A phenylalanine in one loop of the target, a bacterial thiamin/hydroxymethyl pyrimidine-binding YkoF putative domain-containing protein, lay among proline, tyrosine and leucine side chains of the starting design, a 79-residue minibinder. All structures and binding outcomes described here were computed, not measured.

Target sequence: MITTIDISMYPFNKEFKAPILGFIENIQKHKNIKVVPSSTSTIVQGQFVDVMQSIQETISQCHDEFEMAAYVLKIIPGYEALE

Starting design: SPPFKAKSIKVEAEPSPFGKDALVLKLTVEDEDGEEYEPGGAPPLPDSPEFEERLEGIKAALNLSDEFLAQIKKVLKAQ

Folding the sequences together gives this model.
Amino acid sequence: MITTIDISMYPFNKEFKAPILGFIENIQKHKNIKVVPSSTSTIVQGQFVDVMQSIQETISQCHDEFEMAAYVLKIIPGYEALE
Amino acid sequence: SPPFKAKSIKVEAEPSPFGKDALVLKLTVEDEDGEEYEPGGAPPLPDSPEFEERLEGIKAALNLSDEFLAQIKKVLKAQ
């Protein structure tokens, strides 16, 4: 089913802007999903399996590239927020 | 290490490069083990319909008390 996820990132580093921009850059590489960054979060949309896999891969990549961060996910299966 | 329960908090907000009228929330958190963290990010905007919901997400993500969340809310609303 098409799924919408709202993602926020809170790096545990006073230099938190680079990790957030890095997350946005990394998740945007996933061409099987729609990604819309905003001022307060990033919206992703696609098949449930695809969005969950892309988020998992992106978080793992960011954990390897940057210091620890907290992520908040709001997952709405069956909802299509983007056109 | 993972964040433990916060013992004290200092809250700051400033304009954000992430968008017009956007804010950056900056925290200095001391946990119960005496470690200090400086988490930061883009908070929800006070006039948005999701403001309270997003604040509860921040509270959970950073392991904050209701008292500290109220301090964050106060600073954001003062902007």

That phenylalanine was Phe12. Around it, the target offered Tyr10 and Pro11 on a strand, a helix carrying Phe16, Lys17, Ile20 and Leu21, and a polar patch including Ser8, Ser39, Thr40 and Lys74. Each mutant was made from the best design so far, called the template, and compared with it.

The first mutant changed proline 17 to glutamine, in a binder loop where the proline packed against the target's Lys17. It was predicted to bind less tightly than the template. No reliable pose emerged, so its contacts could not be read. A long, flexible polar side chain may have fitted poorly where the compact ring had been.

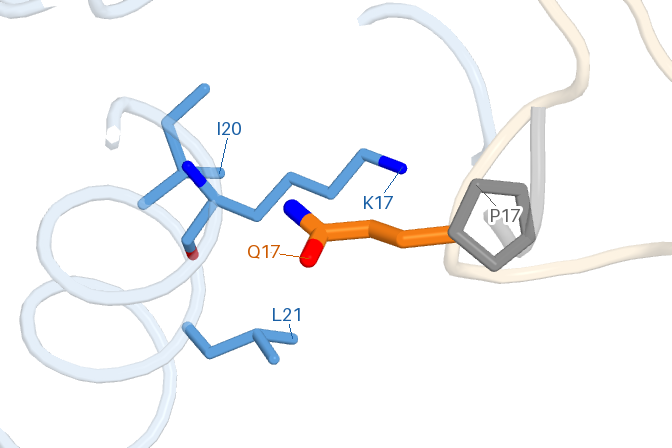
Proline 17 to glutamine, overlaid on the template's pose near target Lys17, Ile20 and Leu21, with the old side chain gray, the new one orange and target residues blue. Throughout, dashed lines are the polar contacts of just the one model drawn; some don't hold up in repeat predictions, and the text doesn't count them.

Arginine 54 to alanine shortened a residue on the binder's first helix that hydrogen-bonded to the target's Ser8 and Thr40, including the backbone of Thr40. The change greatly weakened predicted affinity, and the complex could not be modelled with confidence. A methyl group has neither the reach nor the hydrogen-bond donors of arginine, so an anchor in the polar patch was probably lost.

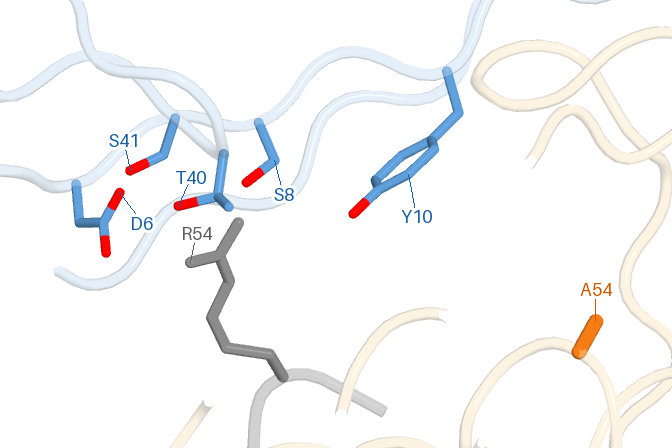
Arginine 54 to alanine, overlaid on the template's pose near target Asp6, Ser8, Tyr10, Thr40 and Ser41.

On the same helix, alanine 61 to leucine enlarged a side chain that only grazed the target's Ala70 and Val72. This mutant was expected to bind far less strongly than the template. Its placement was uncertain, but a plausible reading was that the gap had room for a methyl group and little more.

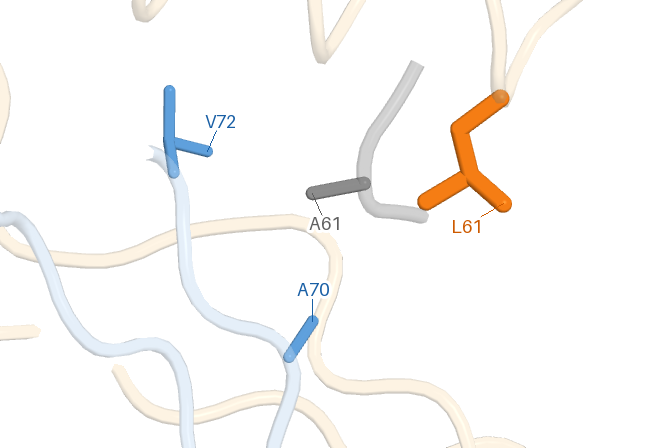
Alanine 61 to leucine, overlaid on the template's pose near target Ala70 and Val72.

Alanine 42 to glutamate put a charge on the binder's fourth strand, where the alanine rested against the target's Thr40. Predicted binding went down, with no dependable pose to inspect. The glutamate may have been too large for the space, or costly to strip of water there.

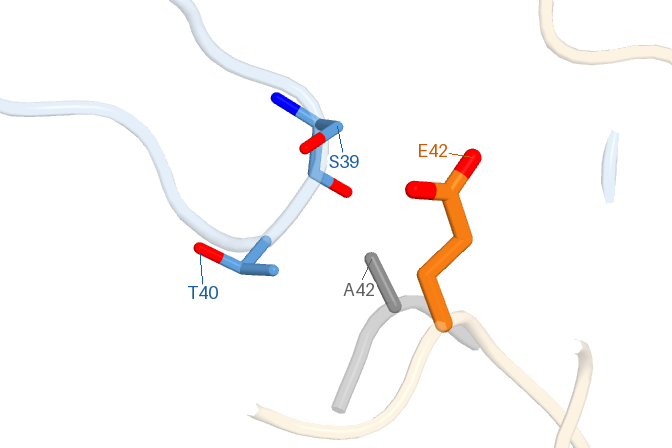
Alanine 42 to glutamate, with target Ser39 and Thr40.

Next along that strand, proline 43 to valine replaced a residue in only slight contact with the target's Thr40. The mutant was predicted to bind far more tightly and became the template. The valine itself just brushed Tyr10 and Thr40, but the interface shifted around it. Binder Phe18 gained packing on target Lys17, binder Asp21 a hydrogen bond to Ser39, and binder Pro44 packing on Thr40, while binder Tyr37 lost its contact with Phe12. Valine favors strands and has the backbone NH that proline lacks, so the gain probably came from a better-seated strand.

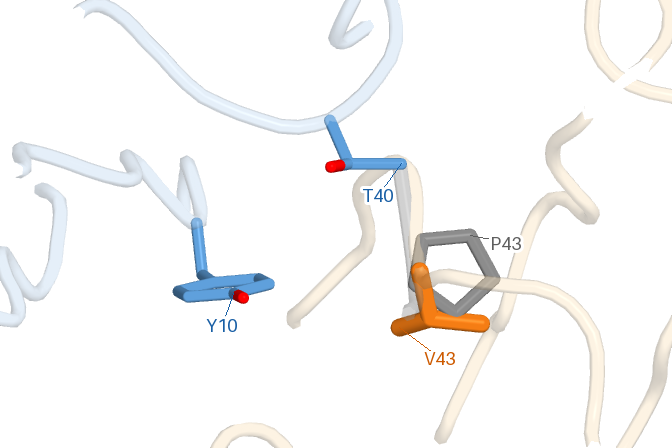
Proline 43 to valine, with target Tyr10 and Thr40.

Phenylalanine 68 to glutamine altered a position on the binder's second helix that had no consistent contact with the target. It improved predicted affinity and was carried forward alongside Val43. The glutamine made no lasting contact either, although binder Val43 now packed on the target's Tyr10. The effect was presumably indirect, and the contacts did not reveal its cause.

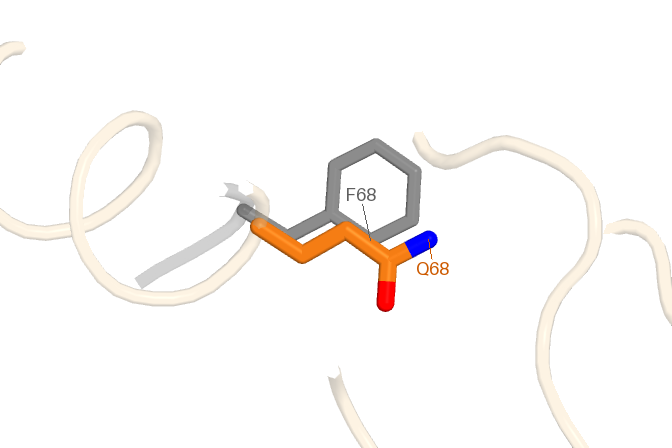
Phenylalanine 68 to glutamine, with no target residue close enough to be drawn.

Arginine 54 to lysine kept the positive charge at this binder position. In the current template, the arginine formed a salt bridge with the target's Asp6, packed on Ser8 and Thr40, and hydrogen-bonded to Tyr10, Ser41 and the Thr40 backbone. The mutant was expected to bind less strongly. Lysine retained the salt bridge and hydrogen-bonded to Ser8 but gave up the rest, and the contacts of binder Ala42 and Val43 with Tyr10 disappeared. Taken with the alanine result, this suggested that the patch needed arginine's broad guanidinium group, which can donate hydrogen bonds in several directions.

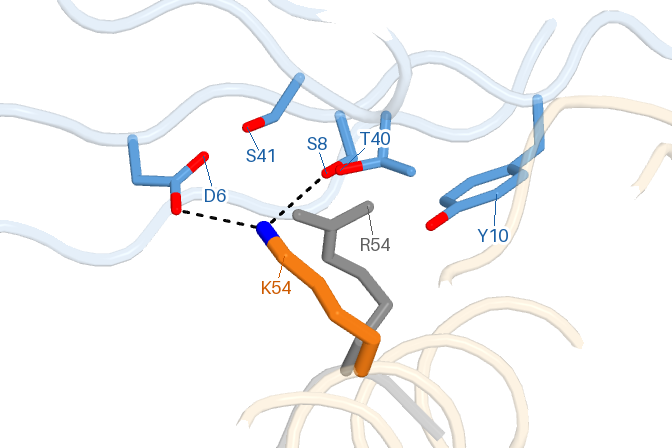
Arginine 54 to lysine, with target Asp6, Ser8, Tyr10, Thr40 and Ser41.

Glutamate 53 to leucine changed the neighboring helix residue, which packed against the target's Lys74 and formed a salt bridge with it. Computed binding fell relative to the template. The leucine hardly reached Lys74, and a hydrocarbon side chain evidently could not make up for the lost charge pair.

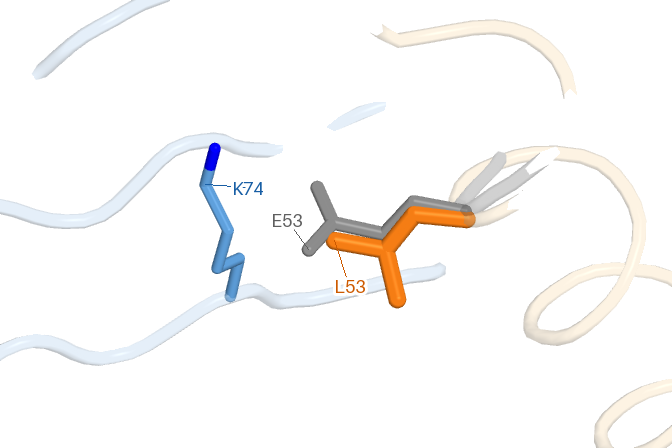
Glutamate 53 to leucine, with target Lys74.

Glycine 41 to tryptophan added a large ring to the binder's fourth strand, where the glycine lay in light contact with the target's Met9, Tyr10, Phe16 and Ile20. The mutant was predicted to bind far less tightly, and no trustworthy pose was found. Those hydrophobic neighbors might have suggested a pocket, but the strand more likely ran too close to the target to admit the ring.

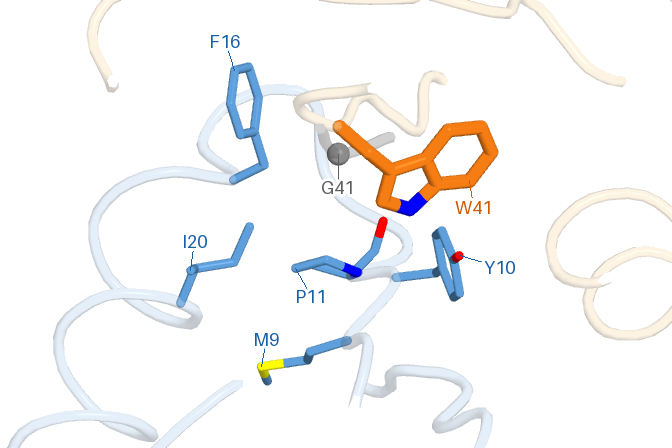
Glycine 41 to tryptophan, with target Met9, Tyr10, Pro11, Phe16 and Ile20.

Glutamate 53 to isoleucine placed a branched hydrophobic residue at the binder position that paired with the target's Lys74. It weakened predicted affinity. The isoleucine held no steady contact. Binder Glu50 took over the salt bridge to Lys74 but also came close to the target's Asp6, a like charge. As with leucine, losing the well-placed carboxylate was the likely cost, and the substitute pairing did not repay it.

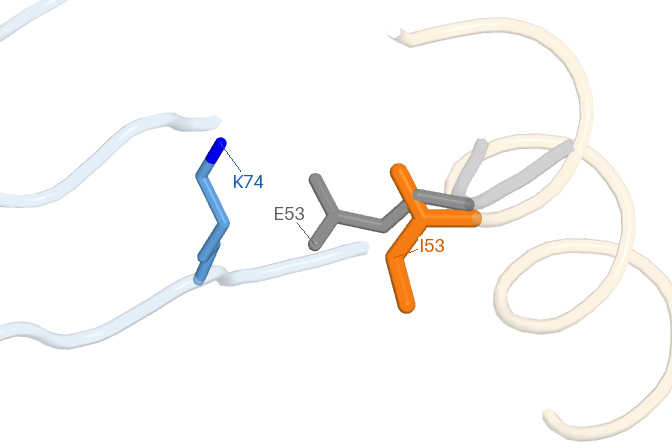
Glutamate 53 to isoleucine, with target Lys74.

Glycine 41 to valine put a modest, strand-favoring side chain where the binder skimmed the target's Met9, Tyr10, Phe16 and Ile20. This mutant was expected to bind much less strongly than the template, and its pose was unresolved. Even valine appeared too bulky, though the strand may also have needed backbone angles that only glycine adopts easily.

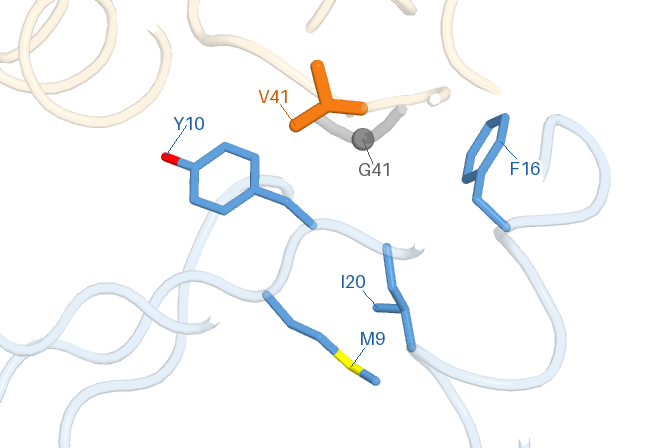
Glycine 41 to valine, with target Met9, Tyr10, Phe16 and Ile20.

Aspartate 21 to serine shortened a binder loop residue that hydrogen-bonded to the target's Ser39. Predicted binding dropped. The serine made only glancing contact with Ser39 and Thr40, probably because its hydroxyl fell short of where the carboxylate had accepted the bond.

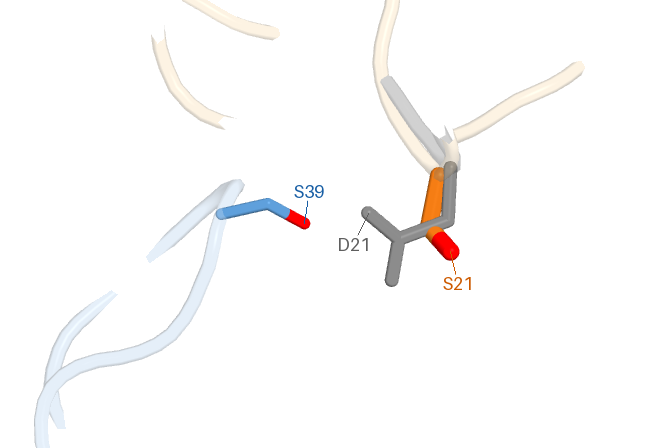
Aspartate 21 to serine, with target Ser39.

Lysine 26 to serine trimmed a side chain on the binder's second strand that by now only brushed the target's Phe16. The mutant was predicted to bind about as tightly as the template, which was retained. The serine had no regular contact with the target, suggesting that the lysine's light touch had contributed little.

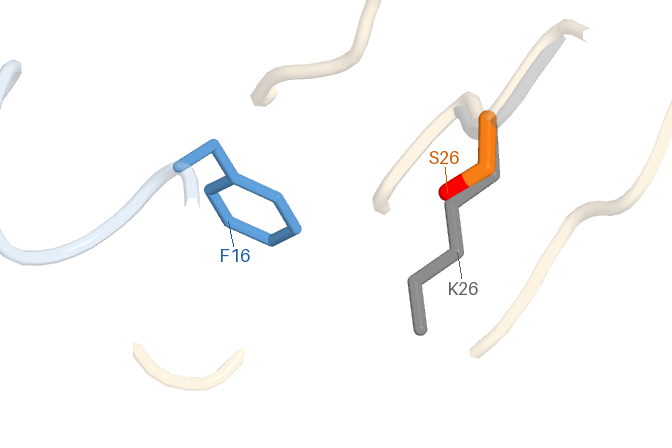
Lysine 26 to serine, with target Phe16.

Proline 17 to serine returned to the binder loop residue that packed on the target's Lys17. It left predicted affinity essentially as it was and was not adopted. The serine hydrogen-bonded to Lys17, perhaps a fair trade for the packing. Proline's ring thus seemed dispensable, and glutamine's length may have been its drawback, though that mutant came from an earlier template.

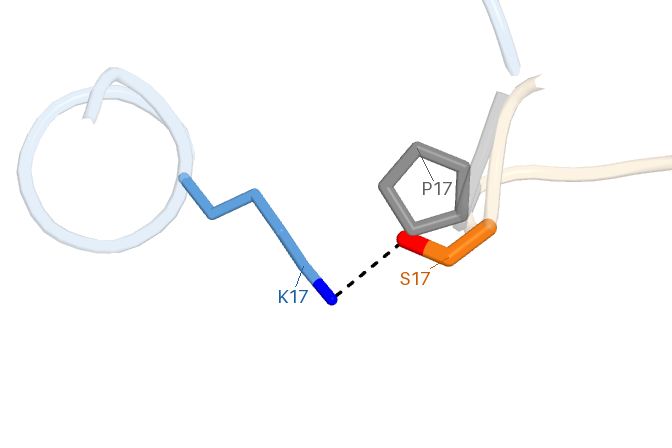
Proline 17 to serine, with target Lys17.

Lysine 20 to aspartate reversed a charge in the same binder loop, at a position without persistent target contact. The mutant was expected to bind about as strongly as the template, so the lysine stayed. The aspartate also remained clear of the target, which probably explained why the sign of the charge mattered so little.

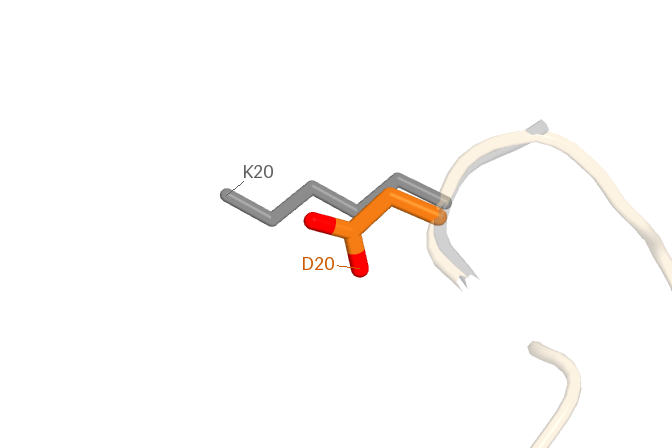
Lysine 20 to aspartate, with no target residue close enough to be drawn.

Leucine 62 to arginine introduced a charge on the binder's first helix, where the leucine packed against the target's Phe12. Computed binding fell sharply. The arginine packed on Tyr10 instead and hydrogen-bonded to the Pro11 backbone, while binder Phe4 met Phe12 and binder Ala61 met Tyr10. However, the backbone of binder Glu38, Gly40 and Ala42 lost its hydrogen bonds to target Asn13, Pro11 and Tyr10, respectively. The long, charged side chain seemed to have dislodged the strand, at a cost the new contacts could not cover.

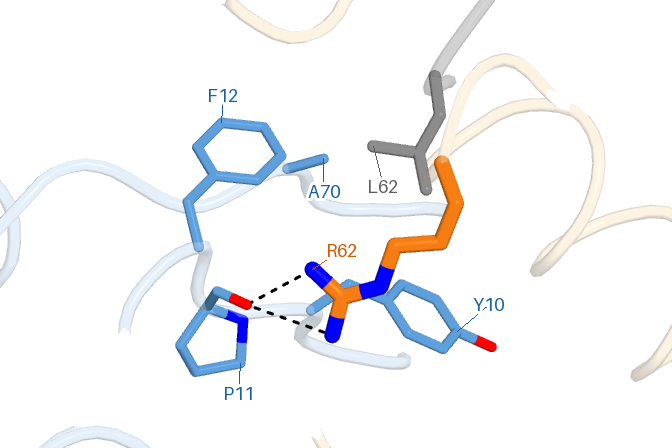
Leucine 62 to arginine, with target Tyr10, Pro11, Phe12 and Ala70.

Glycine 41 to isoleucine set another hydrophobic side chain at the binder's close approach to target Met9, Tyr10, Phe16 and Ile20. The mutant was predicted to bind far less tightly. The isoleucine packed on Tyr10, as did binder Ala61, but binder Ala42 and Val43 lost their hold on that tyrosine, and binder Arg54 no longer packed on Ser8. Together with tryptophan and valine, this suggested that added bulk here pushed the neighboring residues out of place.

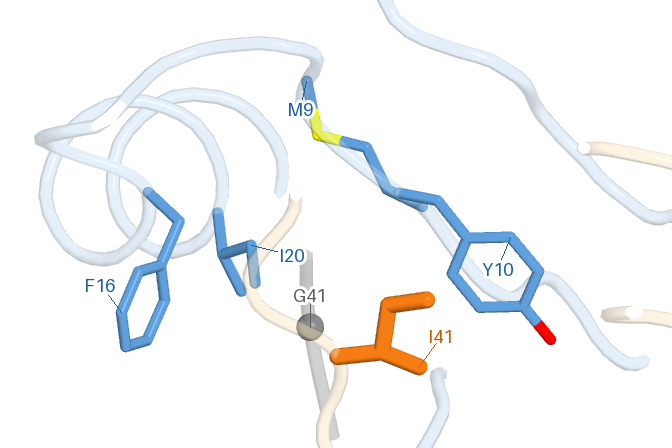
Glycine 41 to isoleucine, with target Met9, Tyr10, Phe16 and Ile20.

Glycine 40 to asparagine added a side chain to the adjacent binder residue, whose backbone hydrogen-bonded to that of the target's Pro11. The change improved predicted affinity, and the mutant became the template. Asparagine preserved that bond, added one to the backbone of Asn13 and packed on Phe16, which binder Pro17 now contacted too. This position apparently had room for a short amide that could reach an available backbone group.

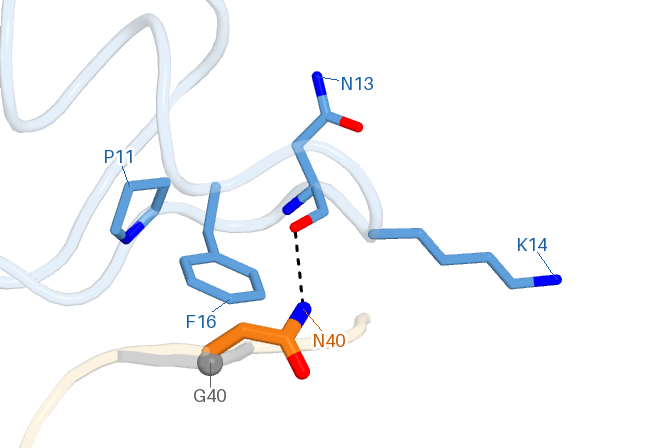
Glycine 40 to asparagine, with target Pro11, Asn13, Lys14 and Phe16.

That mutant was the best design overall, combining proline 43 to valine, phenylalanine 68 to glutamine and glycine 40 to asparagine. It was predicted to bind far more tightly than the starting design, with a confidently modelled interface.

Final design: SPPFKAKSIKVEAEPSPFGKDALVLKLTVEDEDGEEYEPNGAVPLPDSPEFEERLEGIKAALNLSDEQLAQIKKVLKAQ

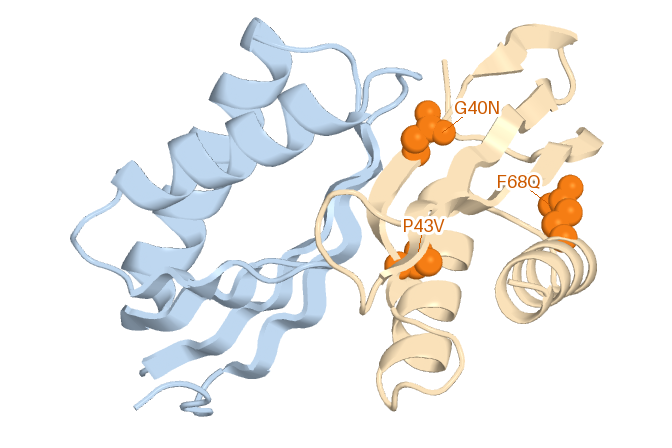
The whole final complex, with the target pale blue, the binder pale orange and the side chains that differ from the start as orange spheres.

The predictions favored a binder that laid its backbone closely along the target's Tyr10 to Asn13, hydrogen-bonding through binder residues 38, 40 and 42. That stretch did best with asparagine at 40, glycine at 41, alanine at 42 and valine at 43. On the binder's helix, they favored arginine at 54 for the patch around target Asp6, Ser8 and Thr40, an acid at 53 for Lys74, and hydrophobic leucine at 62 for Phe12. In the loop, aspartate at 21 suited the target's Ser39. Binder Phe18 against the target's helix and Ile58 against Tyr10 also supplied packing, but neither was varied. Glutamine was preferred to phenylalanine at binder position 68, away from the interface, while positions 20 and 26 tolerated the changes tried and 17 accepted serine but not glutamine.

The predictions argued against added bulk at binder positions 41 and 61, the charged residues tried at 42 and 62, hydrophobic replacements at 53, and shorter side chains at 21 and 54. New contacts tended to be favored only when the strand's hydrogen bonds and the arginine's network stayed intact.